# A minibinder for the REDY-like protein HapK

A threonine at the end of a target helix is the landmark of this site, with side chains from the starting binder's second and third helices gathered around it. The target is the REDY-like protein HapK from Streptosporangiales, and the binder is an 89-residue minibinder. All structures and binding outcomes here come from computation, and none has been measured.

Target sequence: MQQNSPCLEPLRSGGAPPEPVPAARRNGEKRVQKVYALYKLKPGVTAEEYVEWSKTVDQEITRRQPCVRSFRVFQLAGSRGGPSPWDVVEDIEVESWDAWQECLTTPEMADVVAGFRKMVDRESAITVFGSEIA

Starting binder: NVIDEIFREAWAELTPEEQRFLRIIYRSYLRQAARNPPATIEEAERLIDEIFDRLEAGAVFSPEEARELRRARRVLRRLLRRERRRQAQ

Predicted structure:
């Protein structure tokens, strides 16, 4: 790429569209199967309002995405020694962390993202991801 | 095609961490473009910008990740604008 010359086209296998750079580096990312999203609801959002949106919008749409193997949402009742630091945890099984992030960029997820932004205190939110220890 | 070349050039300027974001954007672009191919560089640029906007809206990033995403976006945008100017000549 350092020259302006029309080098021979890179030989790509199989006609599948390649990534812009060959995956010459090994995937430095661990295989990811799980995503957990934890967050509080914004002041003024009731649990009942959130539950209705979660059941009728979030879960309906998110579970249909090709990269999502399972999607469960839990209200958190507390923690040892006091109240829970978060109101909700999303327990998501995915093909990969990259696939989940790609999924968020699609028009199919637009209503989910919009509802999330409306109801969730994003400052409180943490997303963690990883793989099963087996 | 010219969009593929632009992504390759952007990739060469970025760190591995920044490249991860570019990969996400490129895969989403390819998928959406396959369904509704952009007819011009301007349409492709608009689709790419929309994909970046959705990623930023749908995810919560650490400050370091946000900087990496912004750099990847800045590099790609510069190359897209260069190609847009070239085609207008």
């Amino acid at each position: 790429m350092q020259q302006n010359s029309p080098c021979l086209e890179p030989l790509r296998s199989g006609g599948a569209p390649p990534e812009p750079v060959p995956a010459a580096r090994r995937n430095g990312e661990k295989r990811v199967q799980k995503v957990y999203a934890l967050y509080k609801l914004k002041p003024g959002v009731t649990a009942e309002e959130y539950v209705e949106w979660s059941k009728t919008v979030d879960q309906e749409i998110t579970r249909r995405q090709p990269c999502v193997r399972s999607f469960r949402v839990f209200q958190l009742a507390g923690s040892r020694g006091g109240p829970s630091p978060w109101d909700v945890v999303e327990d998501i099984e995915v093909e990969s962390w990259d696939a989940w992030q790609e999924c968020l960029t699609t028009p199919e997820m637009a209503d989910v993202v919009a509802g999330f932004r409306k109801m969730v205190d994003r400052e409180s939110a943490i997303t963690v991801f990883g793989s099963e220890i087996a | 095609n010219v969009i593929d070349e632009i992504f390759r050039e952007a990739w060469a300027e970025l760190t591995p961490e920044e490249q991860r974001f570019l990969r996400i954007i490129y895969r989403s672009y390819l998928r959406q473009a396959a369904r509704n191919p952009p007819a011009t560089i301007e349409e492709a640029e608009r689709l790419i910008d929309e994909i970046f906007d959705r990623l930023e809206a749908g995810a919560v990033f650490s400050p370091e990740e946000a900087r990496e995403l912004r750099r990847a976006r800045r590099v790609l945008r510069r190359l897209l604008r260069r190609e847009r100017r070239r085609q207008a000549q």

Each candidate edits the parent sequence, meaning the best design so far. Target residues, such as that landmark, target Thr105, are labelled as the target's; all others are the binder's.

## Helix 2 and the end of helix 3

For glutamine in place of Arg20, alanine in place of Arg27 and tyrosine in place of Gln32, the predicted outcome is little change in affinity. Ala27 rests against target Glu102, which arginine only grazed, and Tyr32 inherits the contact with target Pro107. The binder shifts, and the edits are not kept.

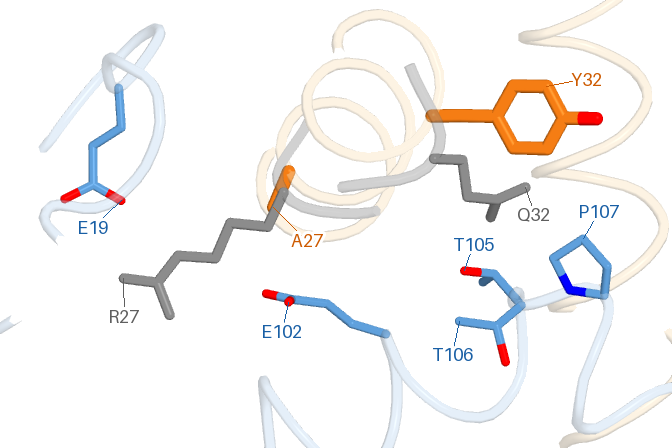
Tyrosine in place of Gln32 and alanine in place of Arg27, with old side chains gray, new ones orange, and target residues, including Glu102 and Pro107, blue. In every panel, a dashed line is a polar contact in that particular model; only those that persist from model to model count as bonds in the text.

The candidate with valine in place of Ile24, leucine in place of Gly58 and asparagine in place of Val60 is expected to bind far more strongly than the parent sequence. Val24 keeps the contacts with target Gln101 and Glu102. Where glycine hardly reached the surface, Leu58 nestles among target Leu104, Met109, Val112, Val113 and Phe116. Asn60 still meets target Ala125, adds target Phe116 and Ile126, and hydrogen-bonds to target Thr127. Burying the hydrophobic patch plausibly matters, though no edit is tested alone. This candidate becomes the parent sequence.

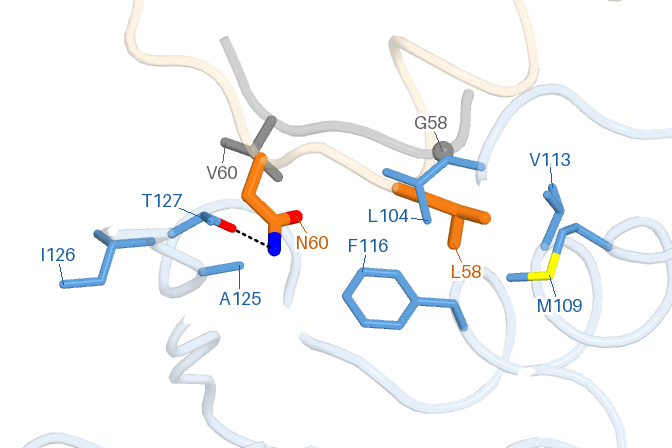
Leucine in place of Gly58 and asparagine in place of Val60, with target Leu104, Met109, Phe116 and Thr127.

Lysine in place of Arg20 with glutamine in place of Leu30 is predicted to make a looser binder. Position 20 has no lasting contact either way, and Gln30 merely comes within reach of target Pro17. Gln32 loses a hydrogen bond to target Thr105, but the contacts offer no clear explanation.

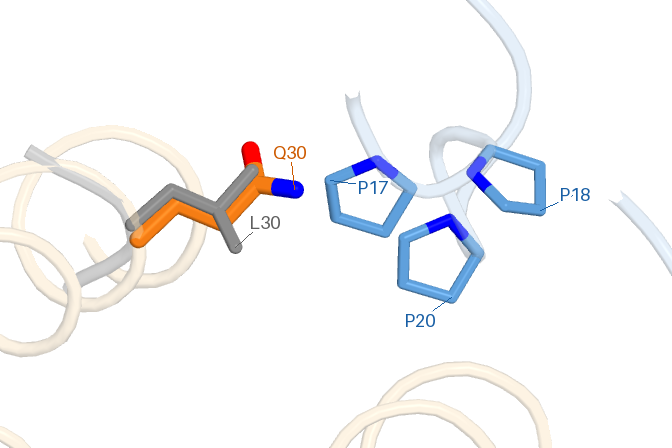
Glutamine in place of Leu30, with target Pro17, Pro18 and Pro20.

Tyrosine in place of Ser28, threonine in place of Asp53 and arginine in place of Leu58 greatly weaken predicted affinity. The complex cannot be modelled reliably, so only the old contacts offer clues. Asp53 was marginal, but a bulky ring may not fit where Ser28 hydrogen-bonded to target Thr105, and a charge probably suits leucine's hydrophobic patch poorly.

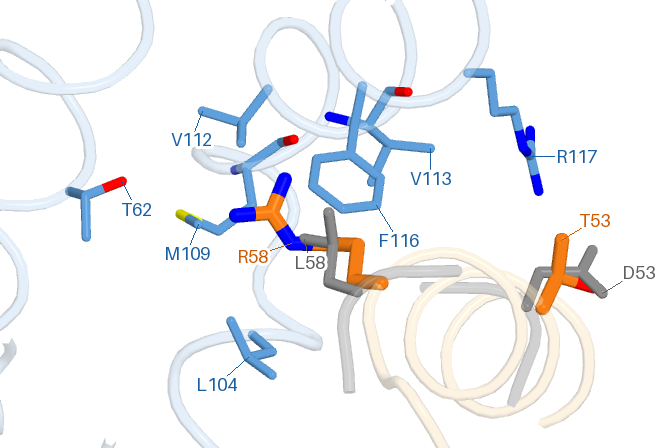
Arginine in place of Leu58 and threonine in place of Asp53, overlaid on the parent's pose with target Leu104, Val113 and Arg117.

Against the parent sequence, asparagine in place of Asp4 with phenylalanine in place of Asn60 roughly ties on predicted binding. Position 4 loses a faint contact with target Pro18. In a shifted pose, Phe60 gives up the hydrogen bond to target Thr127 but reaches target Ala37 and Tyr39, perhaps an even trade. The parent sequence stays.

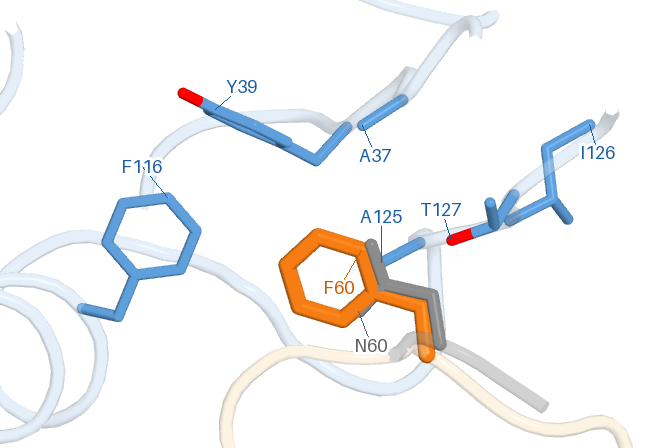
Phenylalanine in place of Asn60, with target Ala37, Tyr39 and Thr127.

## Helices 1 and 2 and the target's proline-rich loop

Proline in place of Trp11 and tryptophan in place of Tyr26 badly hurt computed binding. Trp11 lay against target Val21 and Pro22, and Tyr26 against target Pro20 and Val21. Now Pro11 holds nothing, Trp26 meets target Pro17 instead, and the binder moves. Aromatic rings stack well on prolines, so losing that arrangement may be costly; Pro11 could also distort helix 1.

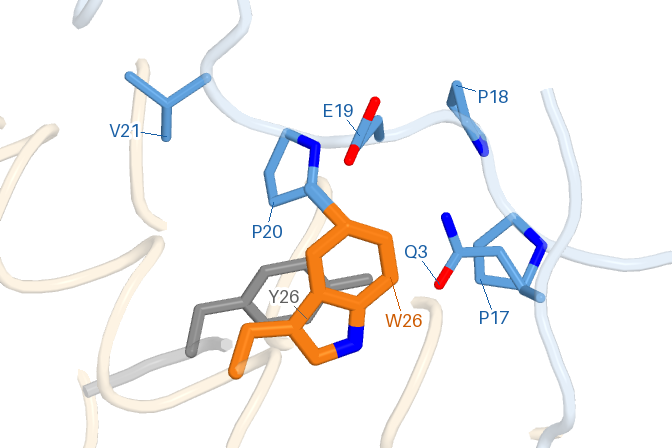
Tryptophan in place of Tyr26, with target Pro17, Pro20 and Val21.

For proline in place of Asp4, phenylalanine in place of Gln32 and aspartate in place of Glu56, the prediction is a large loss of affinity. No dependable binding mode emerges. Asp4 and Glu56 had little or no contact, whereas Gln32 hydrogen-bonded to target Thr105, which a phenyl ring cannot do. Proline, lacking a backbone NH, may also unsettle its helix.

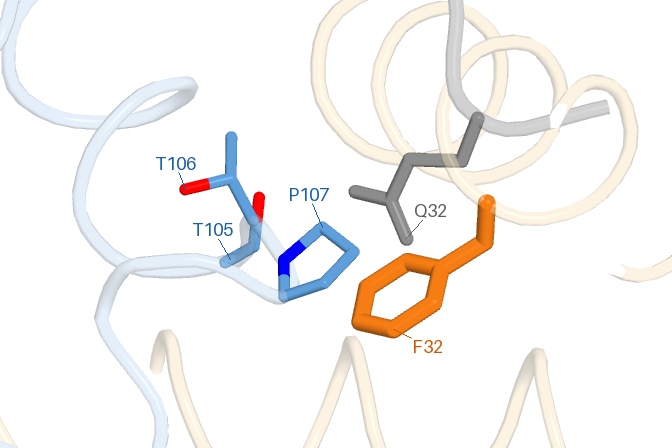
Phenylalanine in place of Gln32, with target Thr105, Thr106 and Pro107.

The candidate with methionine in place of Asp4 and glutamate in place of Arg27 is expected to bind far more weakly. Met4 gains contact with target Pro17, but Arg27's salt bridge to target Glu102 gives way to neighbouring negative charges. Since alanine was tolerated at 27 in an earlier background, repulsion may matter more than the missing bridge.

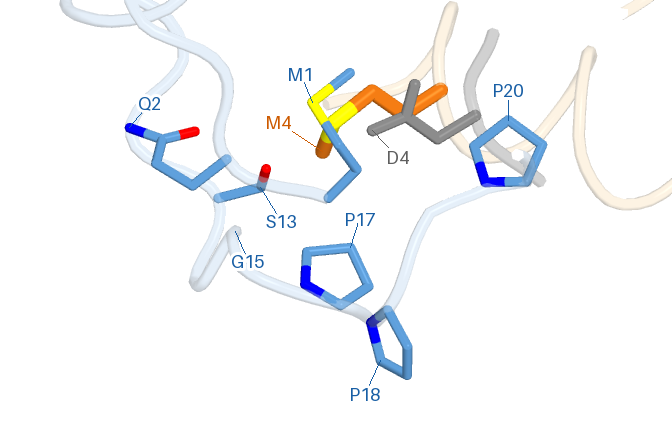
Methionine in place of Asp4, with target Pro17, Pro18 and Pro20.

## Helix 3 and its neighbours

Isoleucine in place of Leu58 with leucine in place of Asn60 is predicted to make a much looser binder. Ile58 retains target Leu104 and Val113 but misses target Met109, Val112 and Phe116. Leu60 loses the hydrogen bond to target Thr127 and only skims target Arg122 and Ala125. Both newcomers are hydrophobic, suggesting that shape matters too: isoleucine branches nearer the backbone than leucine does.

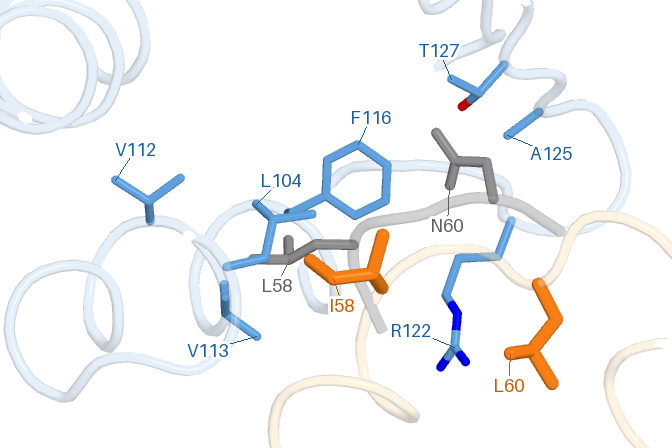
Isoleucine in place of Leu58 and leucine in place of Asn60, with target Leu104, Val113, Arg122 and Ala125.

Valine in place of Phe7, glycine in place of Arg31 and valine in place of Ile51 sharply weaken predicted affinity. The binder's placement becomes uncertain. Ile51 leaned on target Thr105, while Phe7 and Arg31 only brushed the target. Smaller side chains that favor helices less might undermine the binder's own fold.

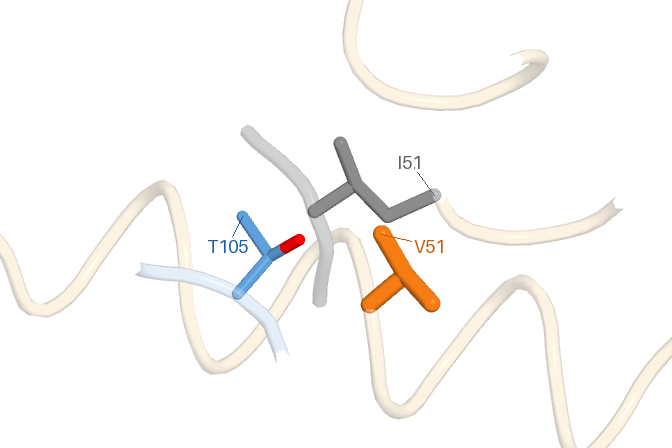
Valine in place of Ile51, with target Thr105.

Against the parent sequence, glutamine in place of Leu30 with phenylalanine in place of Leu55 wins on predicted binding. Gln30 just grazes target Glu19. Phe55 covers target Gln101 and Thr105 as leucine did, perhaps more fully, and Arg54 gains contact with target Pro107. Gln30 also appeared in a losing candidate, so the ring is the likelier contributor, though it is not isolated. Both edits are carried forward.

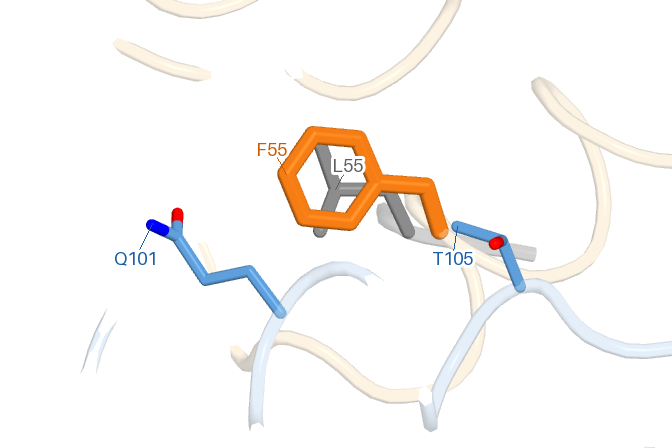
Phenylalanine in place of Leu55, with target Gln101 and Thr105.

Histidine in place of Arg27 and tyrosine in place of Leu58 severely hurt modelled binding. His27 hydrogen-bonds to target Glu19 but forfeits salt bridges to target Asp98 and Glu102. As the pose shifts, Tyr58 keeps only target Leu104 and Val113. Histidine is mostly uncharged, and tyrosine may be too long and polar for the patch, so either could contribute.

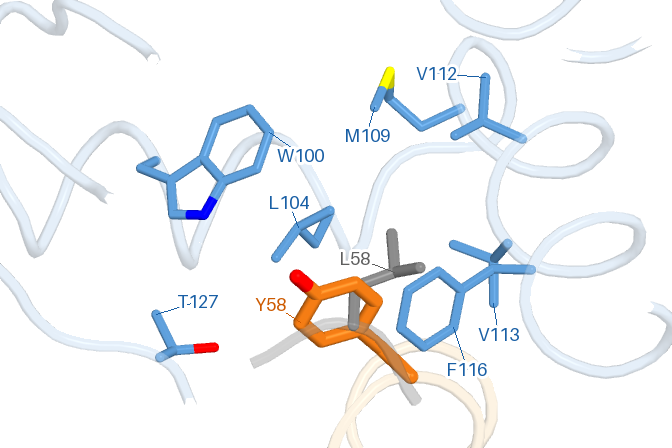
Tyrosine in place of Leu58, with target Leu104, Met109, Val113 and Phe116.

For asparagine in place of Asp4, lysine in place of Arg31 and methionine in place of Phe52, predicted affinity is about unchanged. Although the binder shifts, Lys31 preserves the salt bridge to target Glu102, suggesting that either positive side chain serves. Positions 4 and 52 have no stable target contact before or after. The edits are set aside.

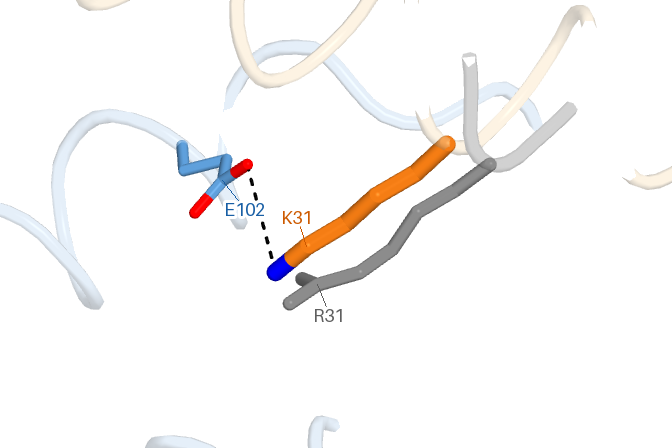
Lysine in place of Arg31, with target Glu102.

The candidate with arginine in place of Gln19, glycine in place of Ala39 and phenylalanine in place of Asn60 is predicted to bind more weakly. Phe60 again trades target Thr127 for target Ala37 and Tyr39, while positions 19 and 39 remain unengaged. That trade accompanied a tie earlier, so the contacts leave this loss unexplained.

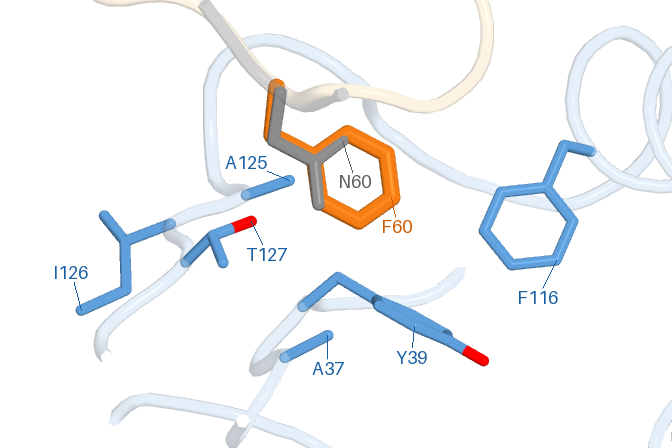
Phenylalanine in place of Asn60, with target Ala37, Tyr39 and Phe116.

Aspartate in place of Trp11, glutamine in place of Arg54 and leucine in place of Phe55 are expected to make a far looser binder. Asp11 lets go of target Val21 and Pro22, and Leu55 of target Gln101. Gln54 still hydrogen-bonds to the target backbone but no longer lies against target Thr106 and Pro107. Thinner packing in several places probably adds up.

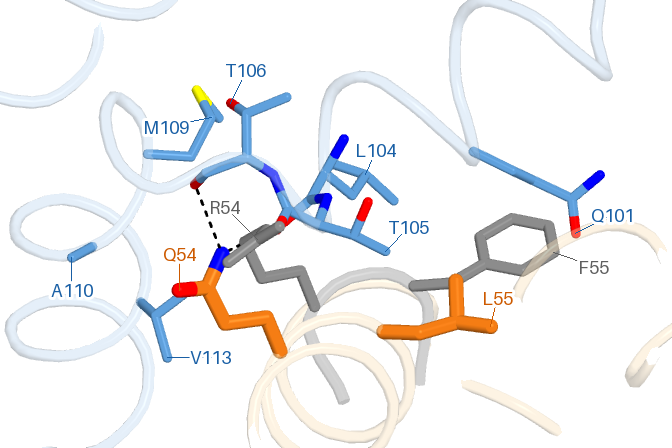
Glutamine in place of Arg54 and leucine in place of Phe55, with target Gln101, Thr105 and Thr106.

Glutamine in place of Arg20, leucine in place of Phe55 and phenylalanine in place of Asn60 greatly weaken expected affinity. Position 20 stays unengaged, Leu55 still touches target Gln101 and Thr105, and Phe60 makes its familiar trade. Arg54 loses target Pro107. The result fits a preference for phenylalanine at 55, though these modest changes hardly explain its size.

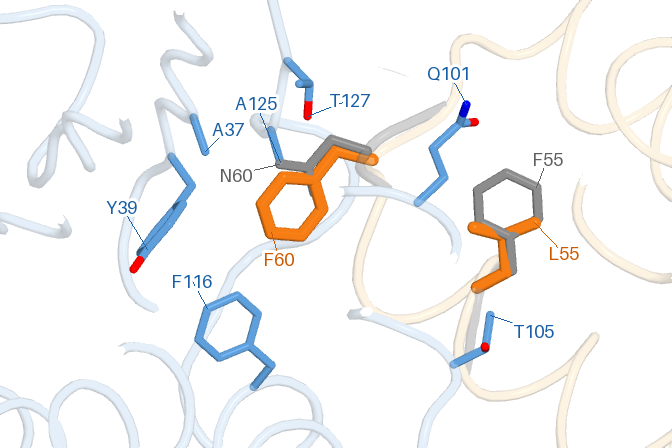
Phenylalanine in place of Asn60 and leucine in place of Phe55, with target Tyr39, Gln101, Thr105 and Phe116.

## The charged contacts and the rim

Against the parent sequence, tyrosine in place of Arg27, tyrosine in place of Arg31 and glutamate in place of Arg54 lose heavily on predicted binding. No trustworthy arrangement is found. Neutral tyrosines cannot replace the salt bridges to target Asp98 and Glu102, and glutamate cannot donate hydrogen bonds to the backbone of target Thr105 and Thr106 as Arg54 did. Both are plausible causes.

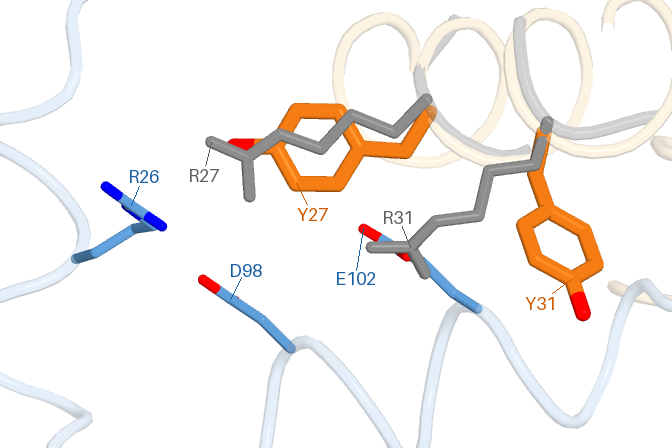
Tyrosines in place of Arg27 and Arg31, overlaid on the parent's pose with target Arg26, Asp98 and Glu102.

Asparagine in place of Asp4 and valine in place of Ala72 neither help nor hurt computed binding appreciably. In a shifted pose, Asn4 picks up target Pro20, while position 72 stays off the interface. The added rim contact seems to count for little, and the parent sequence stands.

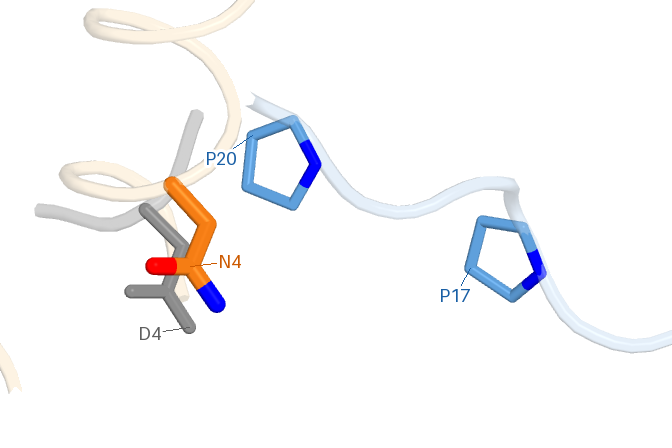
Asparagine in place of Asp4, with target Pro17 and Pro20.

## The whole interface

The best design carries Val24, Gln30, Phe55, Leu58 and Asn60. Its interface is confidently modelled, and it is predicted to bind far better than the starting binder.

Final binder: NVIDEIFREAWAELTPEEQRFLRVIYRSYQRQAARNPPATIEEAERLIDEIFDRFEALANFSPEEARELRRARRVLRRLLRRERRRQAQ

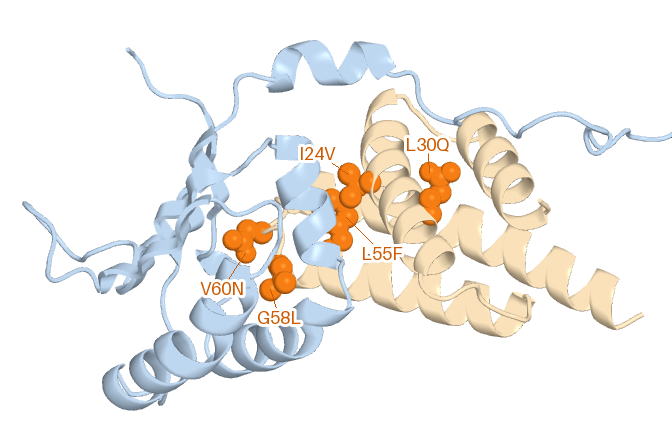
The final complex, with the target pale blue, the binder pale orange and side chains that differ from the start as orange spheres.

The predictions favor leucine at 58, fitted into the hydrophobic patch of target Leu104, Met109, Val112, Val113 and Phe116. Beside it, Asn60 hydrogen-bonds to target Thr127; candidates with phenylalanine there tie at best. Around target Thr105, they favor packing from Ile51 and Phe55, with hydrogen bonds from Ser28, Gln32 and Arg54. Positive side chains, arginine at 27 and arginine or lysine at 31, complement target Asp98 and Glu102, while aromatic Trp11 and Tyr26 hold the target's proline-rich loop.

Because edits come in groups, the warnings are inferences. The predictions disfavor charged, beta-branched or large polar side chains at 58, acids at 27 or 54, bulk at 28, removal of the ring at 11 or 55, and new prolines or glycines within the helices.